Biochemist: What is the target, and where is the site?

Structural biologist: It is the catalytic domain of an Akkermansia L,D-transpeptidase, and the site spans several strands and neighboring loops. Every structure and binding outcome here is computed, not measured.

Biochemist: The target sequence is: MNMLRLVAAGLALSSLVSCSDLLNPKPPVAASYLYGDDPVTFKSPEERLLQGHWDNDPSLTGPLHIVIDLKQQKMIYYKGGVEIGLAPISTGKEGHGTPRGNFKILAKDAKKRSNSYGELVDSAGNVVDPDFVMGSRPIPAGLKYRGAPMFSGMQIVGGFWMHEGEVTGYPVSHGCIRLPEKMAKIFFANTPIGTPVTIR

The starting nanobody, numbered sequentially along its chain, is: QVQLQESGGGLVQAGGSLRLSCAASGSISSFDYMGWYRQAPGKQRELVAVIMKVGTQYADSVKGRFTISRDNAKNTVYLQMDSLRPEDTAVYYCNAGLDDDFDAAYWGQGTQVTVSS

A model of the two together, with the target as the first chain:
């Protein structure tokens, strides 16, 4: 329903045309997904919008600003008021909602692991308890806590992070904002601490 | 398991001050963050202030007037509210958790702050 309308609107944004981007995309410097050239190896324009895009024109200037749209389950990335990135997201479901408001990126950790949820492992690294909740009980002698991955993590407020994770296009997480891996890495690489974030 | 108890709310005249406290008890001895949210009648709950390992964040509407602090030994967070305005009237909720807070966020029951004009 909402995805179909967003896909249709996104087709008007096919302003990027480059065969070099198609043949040799540059993920560390440029967007992971390209518009303009739609080769047989790329998904449809609608599927590219569902997976996200990044087009940071180096001639653009101005402040960065991230907008998280809870209704549309999208993250929109602006530079100087111009959209330079878009990603589908999954946010908190009813009762575990992602807070609305104006925030900023407070911390970044490429190898972030959960302090709440994880596993207990022995000294050899064998998993002894695959579903440990921190604070539920004392950690038995000889075991260590290893948190679940939240890689490319960027902290917004309190316990709410954005990070790599499964994205369904619907609000199904327990609070954190999950991004597709490629977009999470691009945003992580290009987002300074202090970048404003509006959650609406 | 974990219980958050707010105190320090009440009625105050505009321009006055209040200090809210929230003590945490139970199985978690050190939270990664503690903070305050508020909800006025007919409005959504909004962030007021949060204190984390990496720093603090304030809502724009309270910056410069409110100060969050914590005492880790007492597992307690405070909100000093100065220069109070009638629009600060709300139920104030304490919040605490670990920094990847899926289902582990804890909330107090709230304390009423009423600022008369």
């Amino acid at each position: 329903m909402n995805m179909l309308r967003l896909v249709a609107a996104g087709l008007a944004l096919s302003s990027l045309v480059s065969c070099s981007d198609l043949l040799n995309p540059k993920p560390p410097v440029a967007a992971s997904y390209l518009y303009g050239d739609d080769p047989v190896t790329f998904k449809s324009p609608e599927e590219r919008l569902l997976q996200g895009h990044w087009d940071n024109d180096p001639s653009l200037t101005g402040p960065l600003h991230i907008v998280i749209d809870l209704k549309q389950q999208k993250m929109i990335y602006y530079k100087g008021g111009v959209e330079i990135g878009l990603a589908p997201i999954s946010t908190g479901k009813e009762g575990h909602g992602t807070p609305r408001g104006n925030f900023k990126i407070l911390a970044k950790d490429a190898k972030k692991r959960s302090n709440s949820y994880g596993e207990l492992v022995d000294s050899a690294g064998n998993v002894v308890d695959p579903d440990f909740v921190m604070g539920s009980r004392p950690i038995p002698a000889g075991l260590k806590y290893r948190g679940a991955p939240m890689f490319s993590g960027m902290q917004i407020v309190g316990g709410f992070w954005m990070h790599e994770g499964e994205v369904t296009g619907y609000p199904v997480s327990h609070g954190c904002i999950r991004l597709p891996e490629k977009m999470a890495k691009i945003f992580f690489a290009n987002t300074p601490i202090g970048t404003p974030v509006t959650i609406r | 398991q974990v219980q958050l108890q707010e105190s320090g709310g009440g009625l105050v005249q505009a321009g006055g001050s209040l200090r809210l406290s929230c003590a945490a008890s139970g199985s978690i001895s050190s939270f990664d963050y503690m903070g305050w949210y508020r909800q006025a009648p007919g409005k959504q709950r909004e962030l007021v202030a949060v204190i984390m390992k990496v720093g603090t964040q304030y809502a724009d509407s309270v910056k410069g007037r409110f100060t969050i602090s914590r005492d880790n030994a007492k597992n307690t967070v405070y909100l000093q509210m100065d220069s109070l305005r009638p629009e600060d009237t709300a139920v104030y909720y304490c919040n605490a958790g670990l920094d990847d807070d899926f289902d582990a966020a804890y909330w107090g029951q709230g304390t009423q702050v009423t600022v008369s004009s």

Each step is compared with the baseline, the best design so far. What does Asp101Pro in the binder's CDR3 do?

Structural biologist: It ranks worse. Neither it nor the starting design has a reliable pose on the target, so contacts cannot explain why.

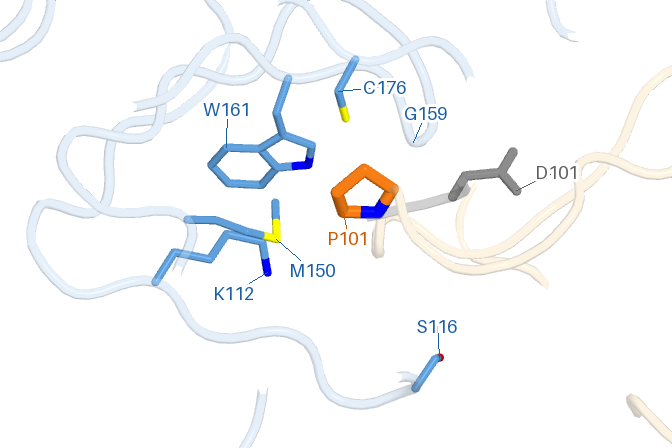
Asp101Pro near target Lys112, Ser116 and Trp161, with the old side chain gray, the new one orange and target residues blue. The close-ups each come from a single predicted structure, whose polar contacts are dashed; some don't hold up in repeat predictions, and the text doesn't count them.

Biochemist: What about Asp32Tyr in CDR1?

Structural biologist: This is a poorer predicted binder. An aromatic ring replaces a small acid, but the binder's placement stays uncertain.

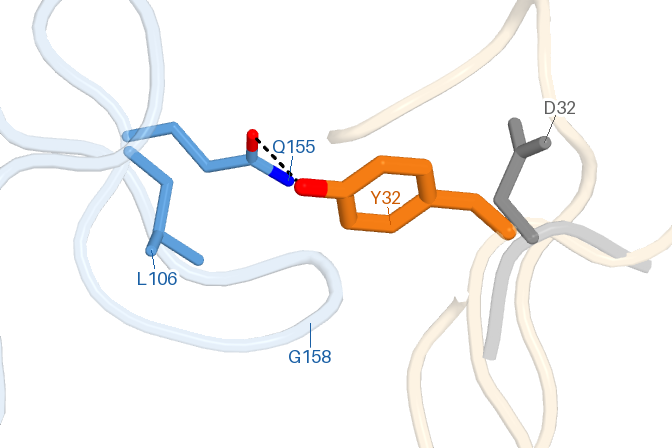
Asp32Tyr near target Leu106, Gln155 and Gly158, with the old binder laid onto the new pose.

Biochemist: And Asp99Phe in CDR3?

Structural biologist: It is predicted to impair binding. The mutation trades charge for hydrophobic bulk, with no trustworthy contacts before or after.

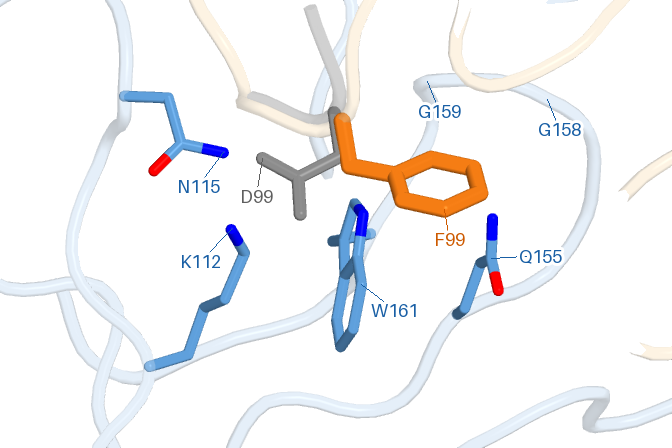
Asp99Phe near target Lys112, Asn115 and Trp161.

Biochemist: How does Ala104Leu, further along that loop, fare?

Structural biologist: It ranks about the same. The larger side chain leaves the pose unresolved, and we keep alanine.

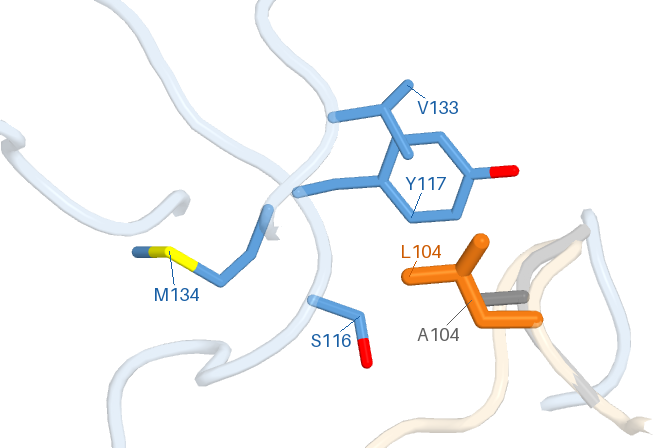
Ala104Leu near target Ser116, Tyr117 and Met134.

Biochemist: What happens with Asp100Asn in CDR3?

Structural biologist: Predicted binding is essentially unchanged. The aspartate had no dependable placement, while the asparagine rests against target Ser116 and hydrogen-bonds to it. That brings no clear advantage, so Asp100 stays.

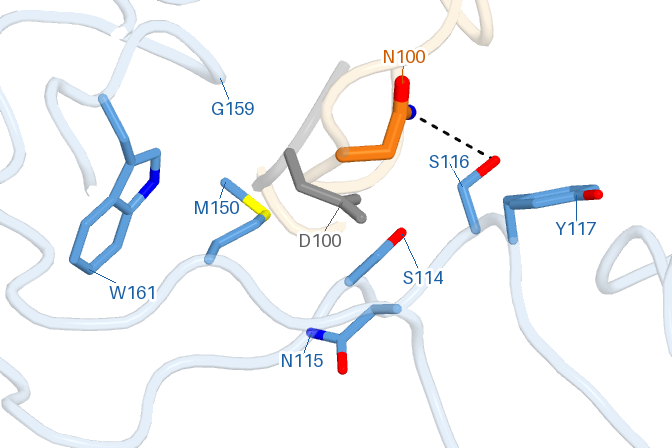
Asp100Asn near target Ser114, Asn115 and Ser116.

Biochemist: And Val50Met in CDR2?

Structural biologist: The ranking hardly moves. The longer, more flexible side chain leaves the docking just as uncertain.

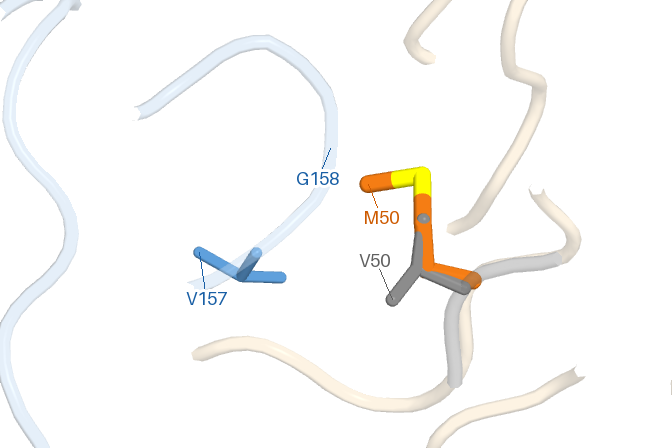
Val50Met near target Val157 and Gly158.

Biochemist: What does Asp99Gly do?

Structural biologist: It gives a predicted loss. Glycine removes the side chain and loosens the backbone, and no convincing pose emerges.

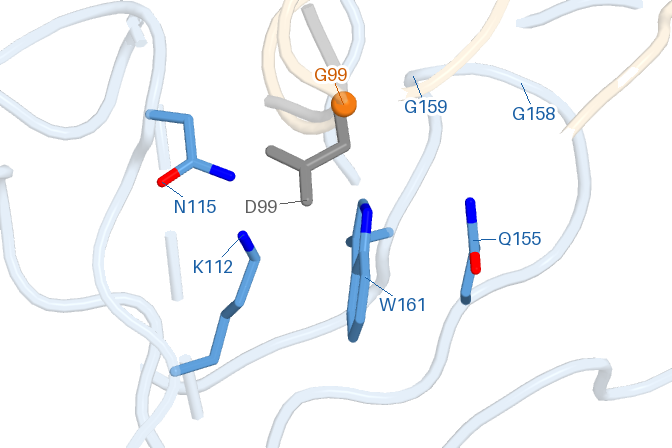
Asp99Gly near target Lys112, Gly159 and Trp161.

Biochemist: And Asp99Met?

Structural biologist: It ranks worse, again without a settled pose. Phenylalanine, glycine and methionine differ in shape, but all lack the carboxylate, which suggests that the acid matters. The starting design remains the baseline.

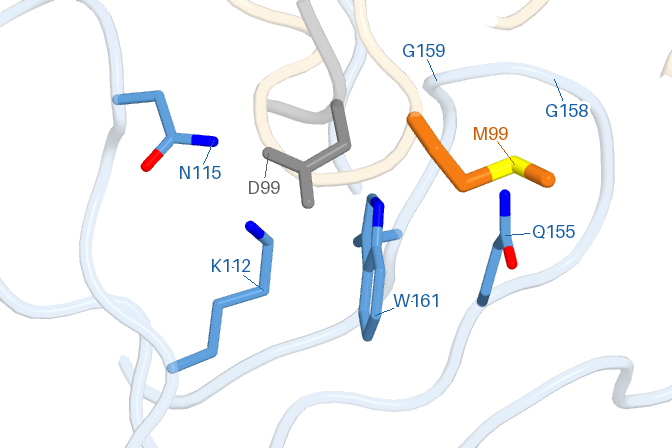
Asp99Met near target Lys112, Gln155 and Trp161.

Biochemist: What about Ala105Thr in CDR3?

Structural biologist: That is a better predicted binder and becomes the baseline. The previously uncertain model now has a pose, with the threonine just grazing target Gly159. So faint a contact hardly explains the gain, though a branched side chain might help shape the loop.

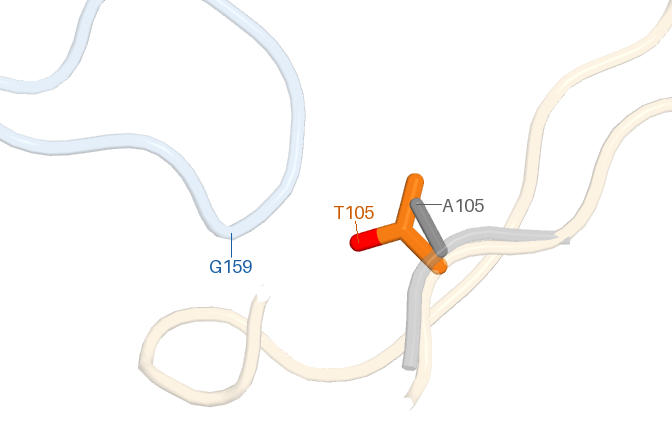
Ala105Thr near target Gly159, with the old binder laid onto the new pose.

Biochemist: With Thr105 in place, what does Phe102Pro in CDR3 do?

Structural biologist: It brings a large predicted gain and is carried forward. The phenylalanine lay against target Phe160, His174 and Gly175. Proline keeps Phe160 and Gly175, gives up His174, and adds Gly159 and Cys176. Elsewhere, binder Asp100 gains a hydrogen bond to target Asn115, and binder Thr105 gains one to the Gly159 backbone. I infer that the compact ring fits this patch and stiffens the loop, positioning its polar neighbors.

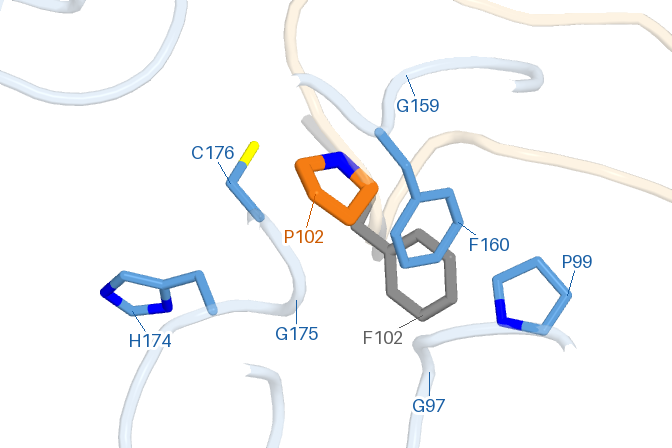
Phe102Pro near target Gly159, Phe160, His174, Gly175 and Cys176.

Biochemist: How does Pro102Leu compare with that baseline?

Structural biologist: It ranks far worse. Proline's fit against target Gly159, Phe160, Gly175 and Cys176 gives way to an unreliable pose. Both leucine and phenylalanine trail proline, so hydrophobicity alone seems insufficient, and small size or backbone restraint probably matters.

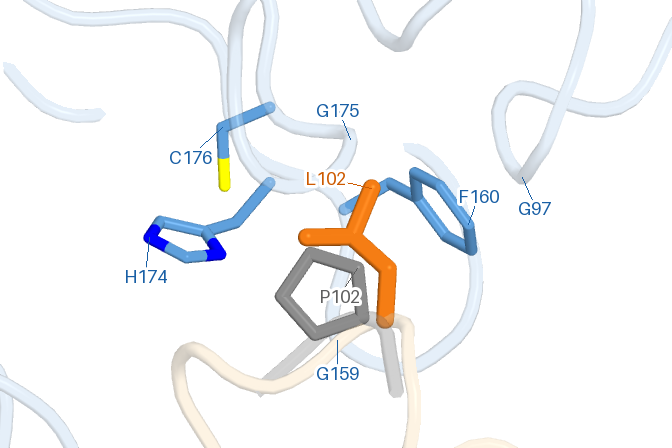
Pro102Leu near target Phe160, Gly175 and Cys176, with the variant laid onto the earlier design's pose.

Biochemist: What about Asp100Phe?

Structural biologist: It is predicted to impair binding severely. In the baseline, Asp100 nestles against target Lys112, Ser114, Asn115 and Met150. It forms a salt bridge with Lys112 and hydrogen-bonds to Ser116 and to both the side chain and backbone of Asn115. Phenylalanine cannot supply those polar interactions, and the model no longer settles on a pose.

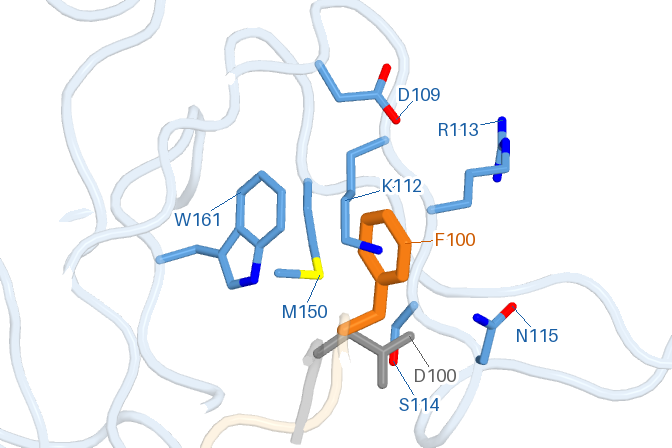
Asp100Phe near target Lys112, Asn115 and Met150, with the variant laid onto the earlier design's pose.

Biochemist: And Asp100Thr?

Structural biologist: This is a much poorer predicted binder, also with no dependable pose. Threonine is polar, but it is branched and cannot form the salt bridge. Asparagine, which has aspartate's shape, made little difference in the starting design, so geometry may count as well as charge. Asp100 stays.

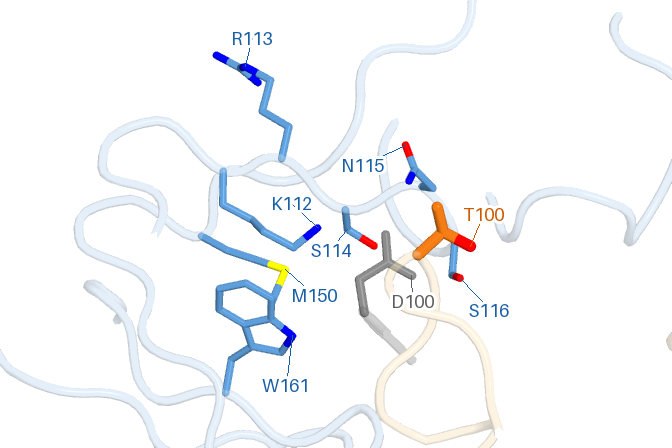
Asp100Thr near target Lys112, Asn115 and Ser116, with the variant laid onto the earlier design's pose.

Biochemist: What does Thr105Tyr do?

Structural biologist: It causes a large predicted loss. Tyrosine keeps threonine's contact with target Phe160 and reaches target Pro99, but drops the hydrogen bond to the Gly159 backbone. Binder Asp99 loses its backbone hydrogen bond to target Trp161, and binder Pro102 comes away from Gly159. Binder Asp100 trades a bond to Asn115 for bonds to Ser114 and the Ser116 backbone. The bulky ring seems to displace the loop, and the new contacts do not compensate.

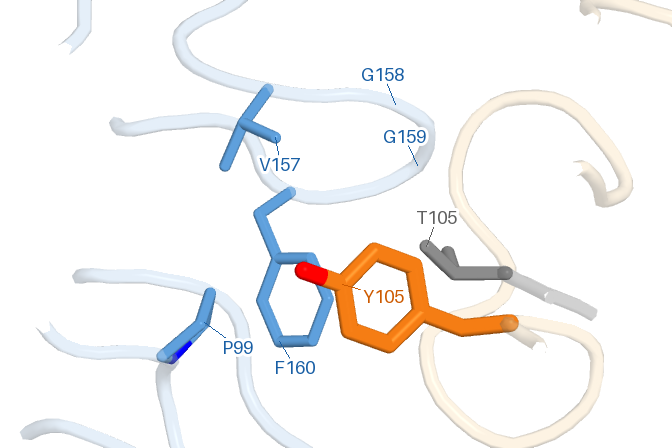
Thr105Tyr near target Pro99, Gly159 and Phe160.

Biochemist: And Asn95Pro, at the base of CDR3?

Structural biologist: It ranks far worse. The asparagine only brushed target Gly158, and proline makes no lasting contact. Binder Val50 also loses its hold on target Leu106, as does binder Trp107 on target Val157. Proline has no backbone NH, so it may distort the strand supporting the loop.

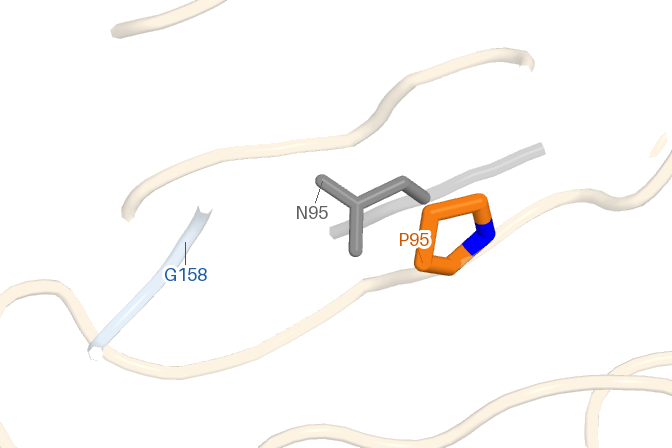
Asn95Pro near target Gly158.

Biochemist: What about Met52His in CDR2?

Structural biologist: Predicted binding is greatly impaired. Methionine lay against target Leu106, whereas histidine leaves the placement in doubt. A rigid, polar ring probably suits that leucine less well than a flexible, nonpolar chain.

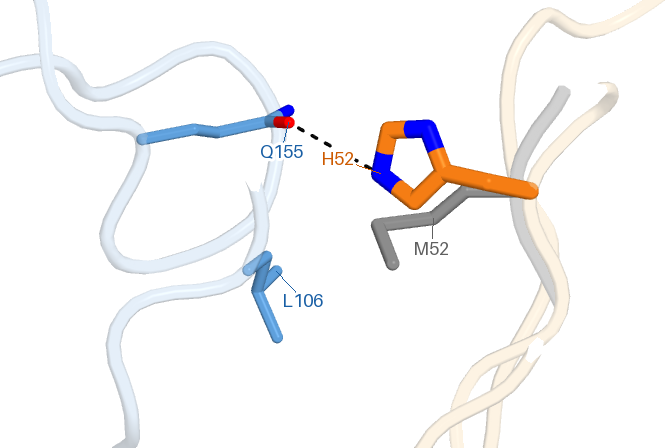
Met52His near target Leu106 and Gln155.

Biochemist: Which design is best overall?

Structural biologist: The one carrying Ala105Thr and Phe102Pro. It ranks far better than the start and has a confidently predicted interface.

Its sequence is: QVQLQESGGGLVQAGGSLRLSCAASGSISSFDYMGWYRQAPGKQRELVAVIMKVGTQYADSVKGRFTISRDNAKNTVYLQMDSLRPEDTAVYYCNAGLDDDPDATYWGQGTQVTVSS

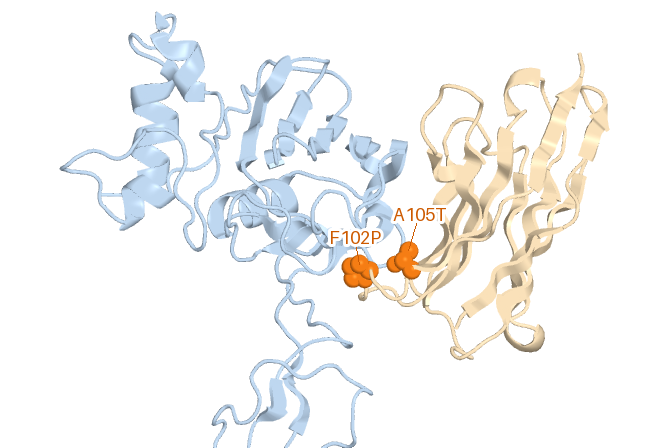
The whole final complex, with the target pale blue, the binder pale orange and side chains that differ from the start as orange spheres.

Biochemist: So what does this target want from a binder?

Structural biologist: The predictions favor a CDR3 with acids at binder positions 99 and 100. Both pair with target Lys112, and Asp100 also bonds to Asn115 and Ser116. Binder Asp101 and Asp103 hydrogen-bond to target Tyr117. Position 102 does best with a compact proline against target Phe160, Gly175 and Cys176, and position 105 with a threonine that bonds to the Gly159 backbone.

Outside that loop, binder Val50, Met52 and Gln57 cover target Leu106, and Met52 appears to need its nonpolar character. Framework Tyr37 and Trp107 meet target Val157, while framework Arg45 and Leu47 make backbone hydrogen bonds with target Asn102, although no step tests these framework positions.

The predictions argue against replacing Asp99, putting phenylalanine or threonine at 100, adding bulk at 102 or 105, placing tyrosine at 32 or histidine at 52, and introducing proline at 95 or 101.